Designing a minibinder against the protease Prp

The binder covers a mostly helical face of Prp, a ribosomal processing cysteine protease from Clostridia. Hydrophobic side chains run along the middle of this surface, with charged residues and a glycine-rich loop at its edges. The binder is a 66-residue miniprotein with two helices.

Target sequence: MTSVTFFTKSGNLSGFEITGHSGFAGSGNDILCAALSAMTSLVATVMESSGVRHTFETDENIPKALLLTKDTTRITENLLSGLYREVLELAKEYPKHIRVEKREYHKGVN

Starting binder: FLFFFAGGASREEVERLMERFPSFYERVMALIEEDDDDPRVADAARSVYERAINGFRAPLEEIDRQ

Folding the sequences together gives this model.
């Protein structure tokens, strides 16, 4: 099971976290991990190259990928909204493998 | 970044993924164009896309050469 959490600040998408991906257990999880990795890497690359203030953290042991923007701009909101829609569609197609939620980000709480 | 091998995936599963990712990429390229249309940003996005697509396509092409 892969969990994808999208974060909001003041109602605007501001980041995401992907966790729990032990996708080497089955072929379905392999393609879902690849799809998530490709799309999130594309988003992170655009943010980096366009100079958007953000952080991007990974941990292979959890495993986890976490992206948080410092500022909300037209491109960050549209990139994150596009990613959110794609992940929602993946979760509809693979409900046993992907769980999606959206929640307000609170510093120091999670 | 989080690039994973598509190892262990069936041909059908890889083909489905290859249909979804190009659509997302086209939307990202449109956002770059509308925002600042910086060629360095576009080049970086295209490079990531090409690497990902080739990682998905190479196993299928090897199978087809059988």
């Amino acid at each position: 099971m892969t969990s994808v959490t999208f974060f909001t600040k003041s109602g605007n998408l501001s980041g995401f976290e992907i966790t729990g991906h032990s996708g080497f257990a089955g072929s379905g999880n392999d393609i879902l991990c690849a799809a998530l990795s490709a799309m999130t890497s594309l988003v992170a690359t655009v943010m980096e190259s366009s100079g958007v203030r953000h952080t991007f953290e990974t941990d292979e042991n959890i495993p986890k990928a976490l992206l948080l923007t410092k500022d909300t701009t037209r491109i960050t909101e549209n990139l994150l909204s596009g990613l959110y829609r794609e992940v929602l569609e993946l979760a509809k197609e693979y409900p046993k493998h992907i769980r999606v939620e959206k929640r307000e980000y609170h510093k120091g709480v999670n | 970044f989080l690039f994973f091998f598509a190892g262990g995936a069936s041909r059908e599963e890889v083909e489905r993924l290859m249909e979804r990712f190009p659509s997302f990429y086209e939307r990202v390229m449109a956002l770059i164009e509308e925002d600042d249309d910086d060629p360095r940003v576009a080049d970086a996005a295209r490079s990531v896309y090409e690497r990902a697509i080739n990682g998905f396509r190479a196993p299928l092409e090897e199978i087809d050469r059988q």

All structures and outcomes here are computed, so even plausible effects on binding remain unmeasured predictions. Each round makes a few swaps in the baseline, the best design so far, and is judged against it.

1. Does predicted binding go up, down or stay flat with phenylalanine 1 to tyrosine, glycine 7 to alanine and phenylalanine 21 to arginine? Sharply down, with no reliable pose. The binder's Phe21 rests on the target's Ala38 and Met39, a poor place for a charge. That makes arginine a suspect, though the two loop swaps could also contribute.

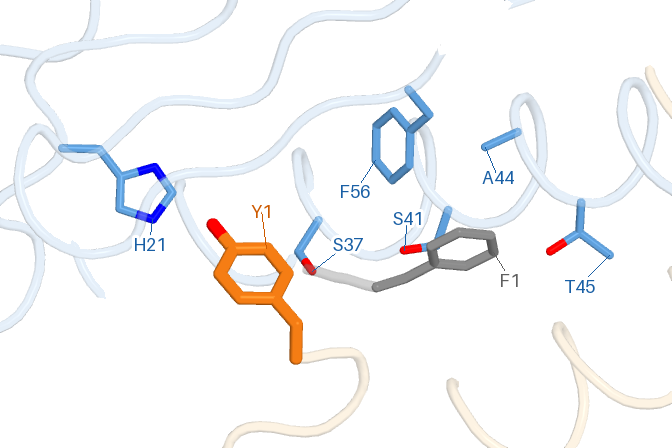
Phenylalanine 1 to tyrosine, laid onto the earlier pose near target Ser37 and Ser41, with the old side chain gray, the new orange and the target blue. Dashes in these pictures mark polar contacts in a single prediction; the text follows the consensus of the predictions, so the two can differ.

2. Should phenylalanine 24 to methionine with glutamate 34 to valine bind worse than the baseline? Yes, far worse in the prediction, which finds no dependable placement. The original ring fills a pocket formed by the target's Met39, Leu42, Val43, Gly82, Leu83 and Glu86, and flexible methionine may fill it poorly. Valine also cannot make the glutamate's salt bridge to target Arg74.

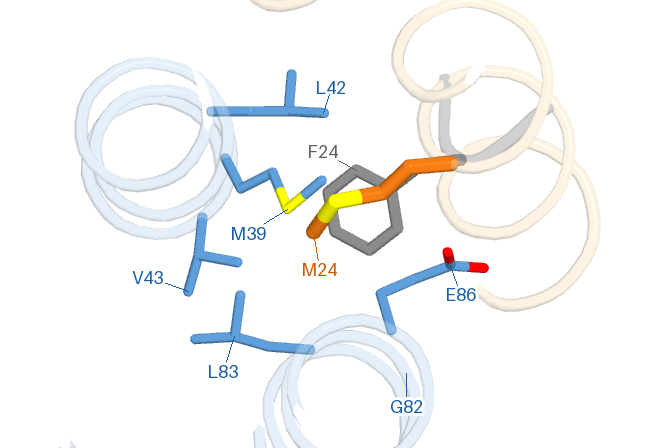
Phenylalanine 24 to methionine among target Met39, Leu42, Val43 and Leu83.

3. Is arginine 20 to tyrosine with phenylalanine 56 to histidine an improvement or a regression? A predicted regression. Arginine's salt bridges to the target's Glu86 and Glu93 give way to a hydrogen bond with Glu93. The more polar histidine loses the phenylalanine's hold on target Ala34 and Ala38. Either loss could matter.

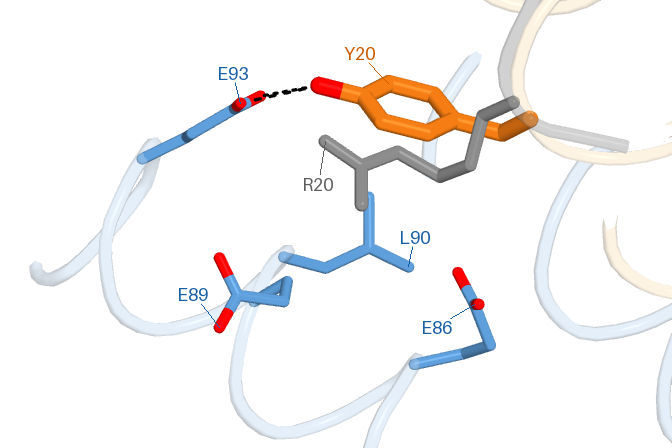
Arginine 20 to tyrosine beside target Glu86, Leu90 and Glu93.

4. Which way does binding move with leucine 2 to isoleucine and valine 28 to alanine? Far down, the model says, and the pose becomes uncertain. The binder's Leu2 lies against target Ser37, while its Val28 meets Leu42 and Leu79. Shrinking the valine plausibly leaves a gap between those leucines.

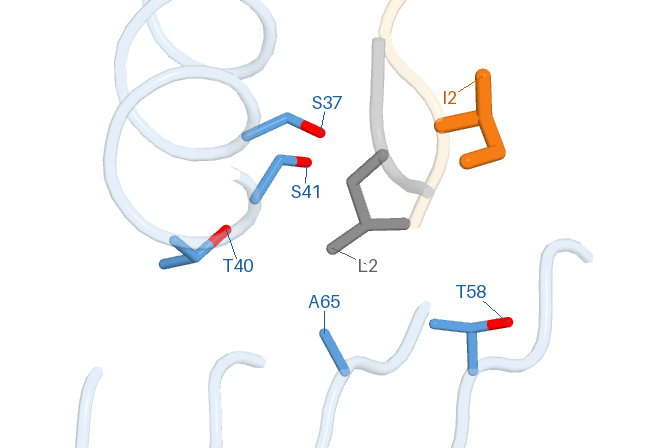
Leucine 2 to isoleucine near target Ser37, Thr40 and Ser41.

5. Would phenylalanine 5 to arginine, phenylalanine 24 to tyrosine and alanine 45 to glycine weaken binding? No, it is predicted to stay about the same. Tyrosine retains most of the pocket contacts and hydrogen bonds to the backbone of target Met39, while arginine's backbone bonds to target Gly28. Glycine only grazes the surface. Lost contacts with the target's Leu79 and Arg74 may offset the gains.

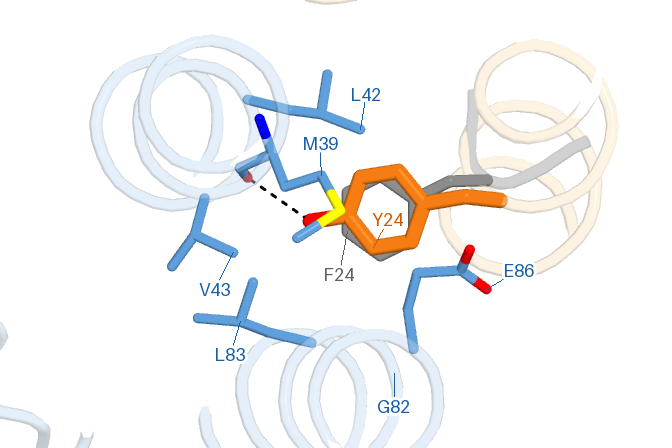
Phenylalanine 24 to tyrosine among target Met39, Leu42 and Leu83.

6. Is valine 41 to glutamine with phenylalanine 56 to tryptophan a step forward or back? Back, by the prediction. Glutamine touches the target's Ser49 and Ser50 just as valine does, so its contacts explain little. Tryptophan keeps target Ala38 but loses Ala34, perhaps because the larger ring sits awkwardly there.

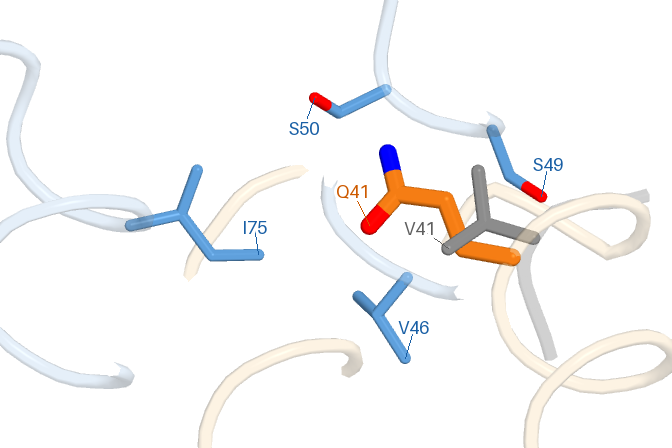
Valine 41 to glutamine next to target Ser49 and Ser50.

7. Up, down or flat for alanine 9 to methionine with phenylalanine 21 to tryptophan? Predicted binding falls steeply. Methionine reaches target Ile31, and tryptophan adds Leu42 to the old ring's contacts. However, the binder's Leu17 loses Ala35 and its Tyr25 loses Leu42, so the added bulk may be displacing useful neighbors.

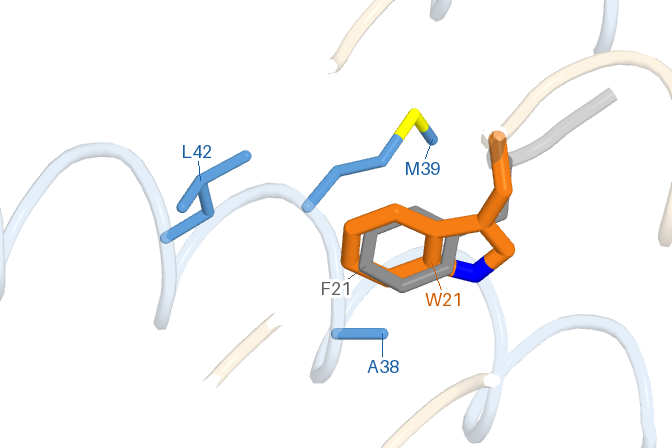
Phenylalanine 21 to tryptophan against target Ala38, Met39 and Leu42.

8. Should we expect worse binding from leucine 2 to methionine with glutamate 13 to methionine? No, it is predicted to be better, and this becomes the baseline. The glutamate touches only target Ile31, whereas the binder's new Met13 nestles against Gly28, Ile31, Leu32 and Tyr94. An uncharged, flexible chain suits that greasy patch. Position 2 loses its contact with target Ser37, making Met13 the likelier contributor, though it is not tested alone.

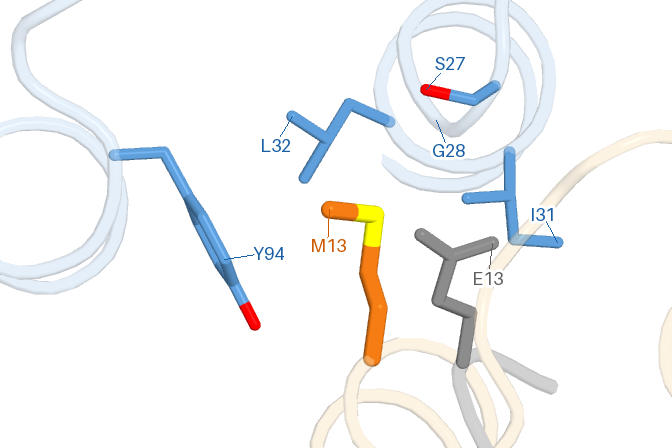
Glutamate 13 to methionine beside target Gly28, Ile31, Leu32 and Tyr94.

9. Is aspartate 35 to asparagine with aspartate 37 to asparagine a gain or a loss? Neither, as modelled binding is on par. Binder position 35 still leans on target Ile75, and position 37 still has no lasting contact, so these charges seem dispensable. The baseline stays.

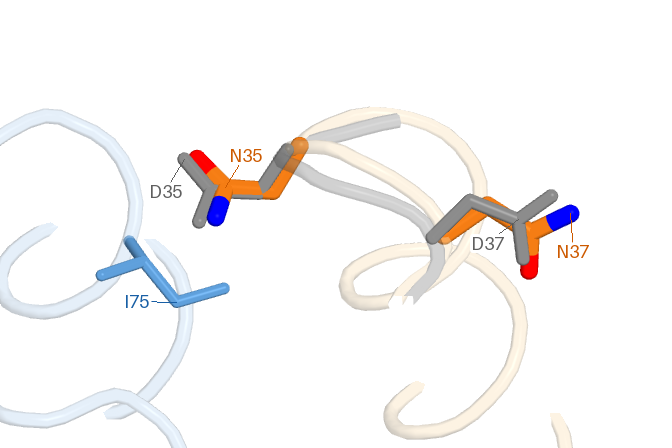
Aspartate 35 and aspartate 37 to asparagine, with target Ile75.

10. Where does binding go with phenylalanine 1 to serine, phenylalanine 24 to leucine and glutamate 34 to aspartate? Down, in the model. Serine gives up target Ser37, and aspartate only brushes Arg74. Leucine stays in the pocket but misses target Val43, while the binder's Arg20 loses its salt bridge to Glu93. Tyrosine misses Val43 too, so the absent aromatic ring may matter more than that contact.

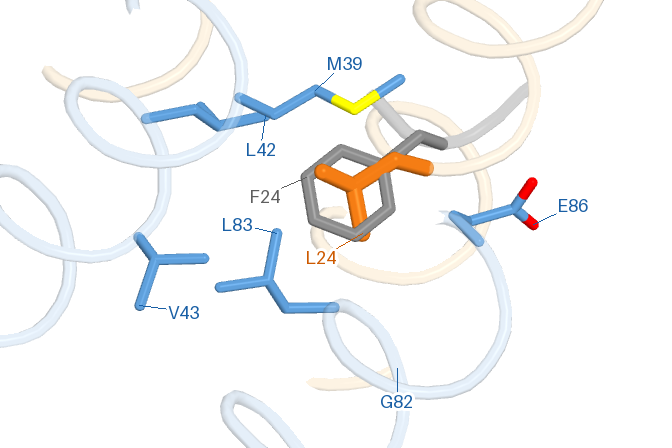
Phenylalanine 24 to leucine among target Met39, Leu42, Val43 and Leu83.

11. Would phenylalanine 1 to serine, phenylalanine 5 to arginine and alanine 42 to leucine bind worse than the baseline? No, the prediction improves, and all three carry forward. Direct contacts hardly explain it: serine loses target Ser37, arginine trades packing on Ile31 for glancing contact with Asp30 and Ile31, and leucine has no steady partner. The benefit may be indirect, since the binder's Gly7 gains a backbone hydrogen bond to Gly28, its Phe4 reaches Ala34 and its Pro59 meets Ile31.

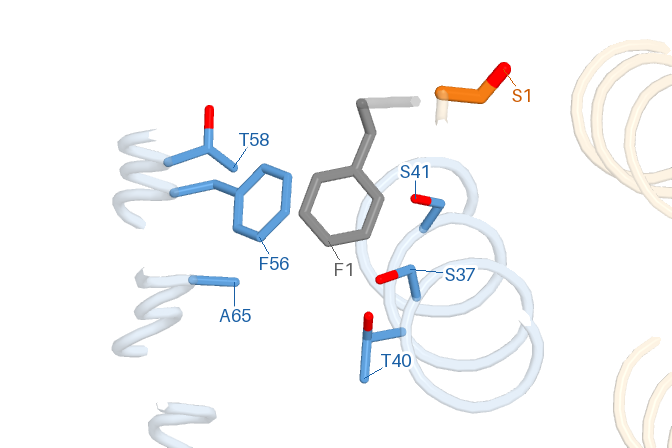
Phenylalanine 1 to serine near target Ser37, Thr40 and Ser41.

12. Is glycine 7 to glutamine with alanine 45 to phenylalanine an improvement or a regression? A large predicted regression, without a trustworthy pose. The glycine's backbone bonds to the target's Gly26, Ser27 and Gly28, possibly in a shape that a side chain would strain. The alanine skims target Leu42, Thr45 and Val46, where a ring may not fit.

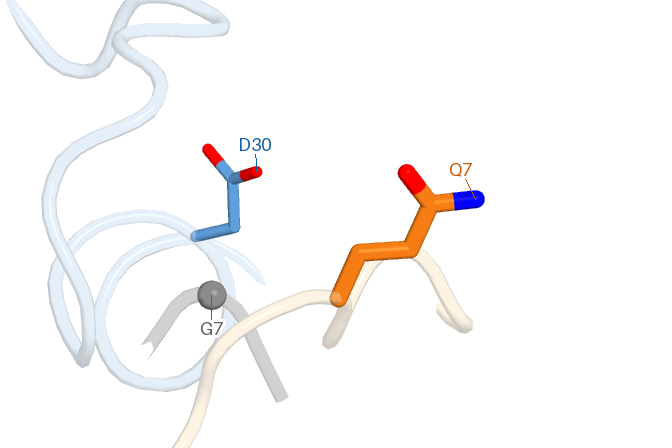
Glycine 7 to glutamine near target Asp30.

13. Does binding rise, fall or hold with alanine 9 to glycine and alanine 45 to leucine? It is predicted to fall a long way. Leucine presses on the target's Leu42, Thr45 and Val46, but the binder's Val28 loses Leu42 and its Gly7 loses the bond to Gly28. Leucine may be wedging the surfaces apart, or the new glycine, now out of steady contact, may loosen the loop.

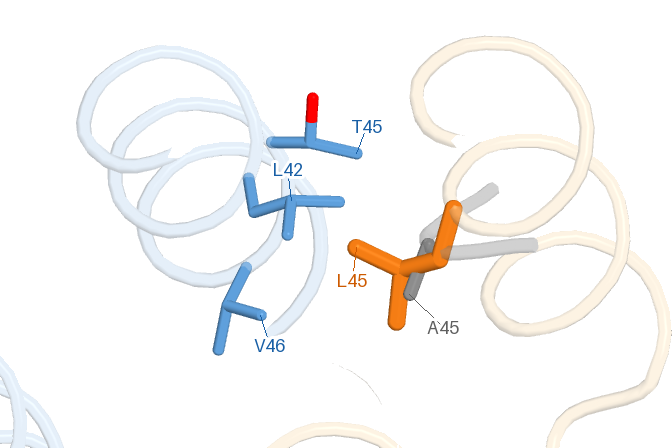
Alanine 45 to leucine against target Leu42, Thr45 and Val46.

14. Should arginine 16 to lysine with leucine 17 to aspartate bind worse? Yes, the model says so, and the pose shifts. Lysine preserves the salt bridge to target Glu93. Aspartate puts a charge against target Ile31 and Ala35 and loses the leucine's contact with Leu32, making it the likelier cause. The binder's Met13 also slips off Gly28 and Leu32.

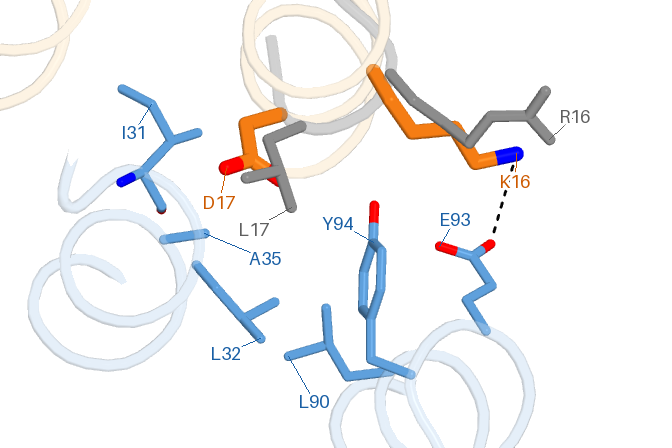
Leucine 17 to aspartate and arginine 16 to lysine, with target Ile31, Leu32, Ala35 and Glu93.

15. Does glycine 7 to serine with alanine 45 to phenylalanine help or hurt? It hurts predicted binding badly, again leaving no credible pose. A smaller replacement for the backbone-bonding glycine does not rescue the pair from round 12. The phenylalanine facing target Leu42, Thr45 and Val46 is common to both, but either position could be responsible.

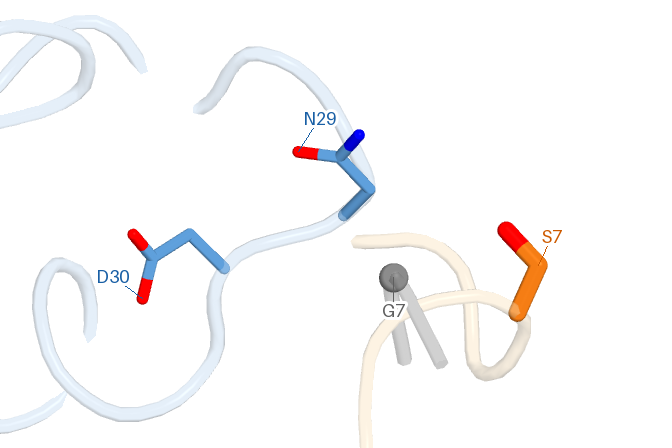
Glycine 7 to serine near target Asn29 and Asp30.

16. Up, down or flat with valine 41 to tryptophan and proline 59 to isoleucine? Far down, as computed. Valine fits against the target's Val46, Ser49 and Ser50, while tryptophan keeps only Ser49, suggesting it is too large. Isoleucine retains the proline's contact with target Ile31. Elsewhere, the binder's Val48 loses Thr45 and its Gly7 loses Gly28.

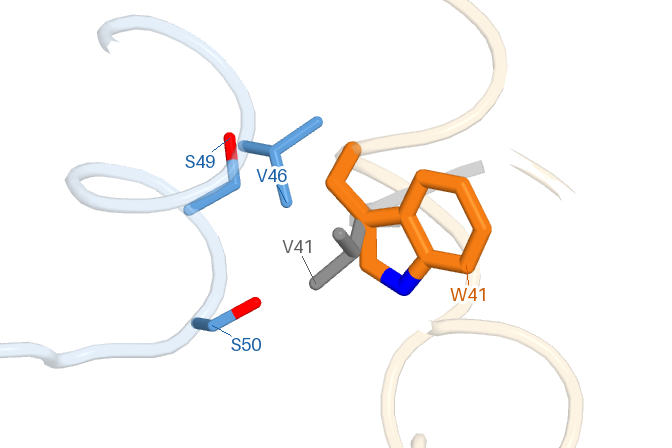
Valine 41 to tryptophan beside target Val46, Ser49 and Ser50.

17. Would arginine 20 to histidine with arginine 27 to lysine weaken binding? No, the prediction is about level, and the baseline stands. Histidine replaces the salt bridges to target Glu86 and Glu93 with hydrogen bonds to both, and still touches Leu90. Lysine largely lets go of Glu86. Polar contact with both glutamates may be enough.

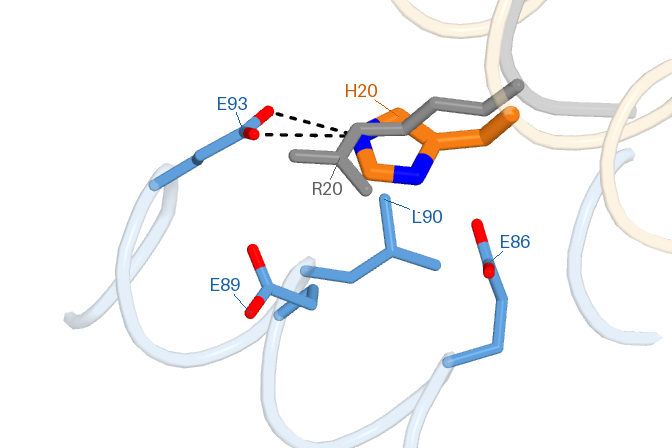
Arginine 20 to histidine beside target Glu86, Leu90 and Glu93.

18. Is leucine 31 to isoleucine with leucine 60 to isoleucine better or worse? Neither, with predicted binding on par, so the pair is set aside. Binder position 31 keeps the target's Asn78 and Leu79 and adds Ile75, apparently accepting either shape. Position 60 has no steady contact before or after.

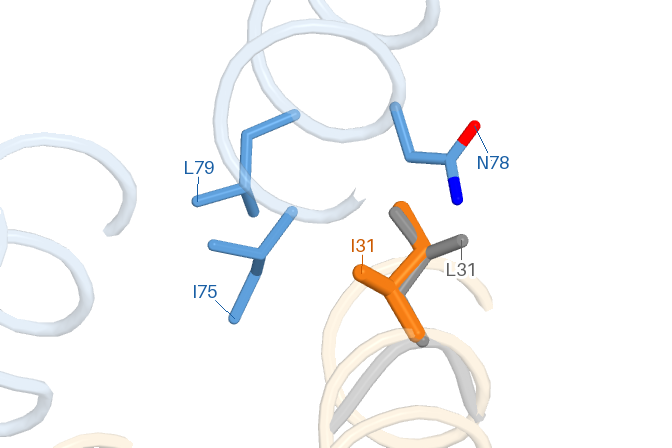
Leucine 31 to isoleucine near target Ile75, Asn78 and Leu79.

19. Which way does binding move with leucine 31 to isoleucine and proline 59 to valine? Up, in the prediction, and both swaps are kept. Isoleucine still meets target Asn78 and Leu79, and valine touches target Ile31 as proline does, so contacts offer little explanation. Round 18 hints that valine makes the difference, perhaps by restoring a backbone hydrogen bond within the binder's helix. Yet isoleucine could do that too, and its variant in round 16 fares badly, albeit alongside tryptophan.

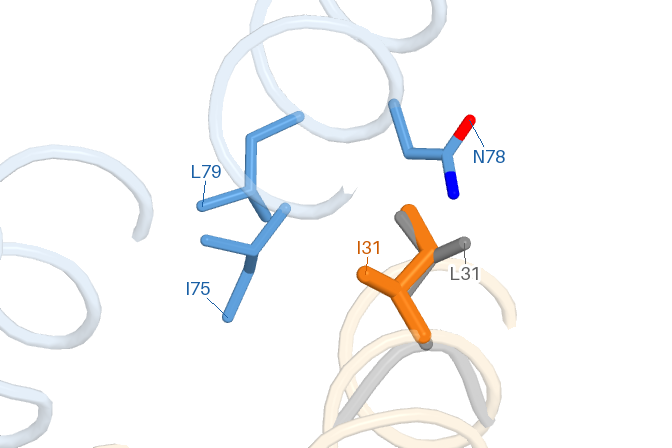
Leucine 31 to isoleucine with target Ile75, Asn78 and Leu79.

The best design combines the swaps from rounds 8, 11 and 19. It is predicted to bind far better than the start, with a confidently modelled interface.

Final binder: SMFFRAGGASREMVERLMERFPSFYERVMAIIEEDDDDPRVLDAARSVYERAINGFRAVLEEIDRQ

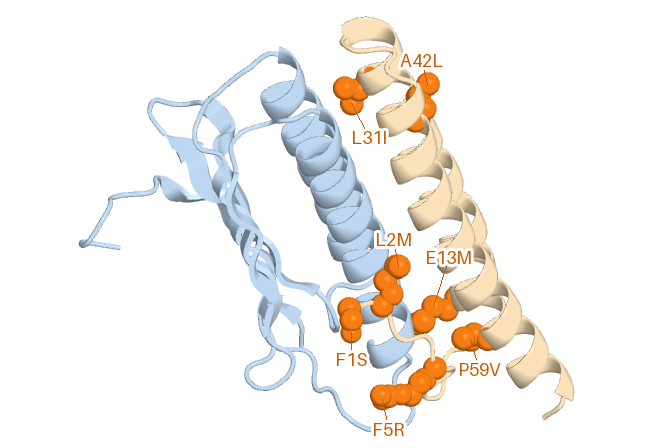
The final complex, with the target pale blue, the binder pale orange and side chains that differ from the start as orange spheres.

What does Prp want from a binder? The predictions favor a well-fitted hydrophobic core, although the grouped swaps make each preference an inference. The binder's Phe21 covers target Ala38 and Met39, an aromatic ring at 24 fills the pocket by Leu42 and Leu83, and Val28 bridges Leu42 and Leu79. Around the target's Ile31, Leu32 and Ala35, nonpolar side chains are favored: the binder's Met13, Leu17, Phe56 and Val59.

At the edges, the predictions favor glycine at binder position 7 for backbone bonding to target Gly28, a positive charge at 16 facing Glu93, and arginine or histidine at 20 to engage Glu86 and Glu93. They argue against charges at 17 or 21, tryptophan at 21, 41 or 56, shrinking Val28, and bulky side chains at 45, even when the larger residue makes new contacts.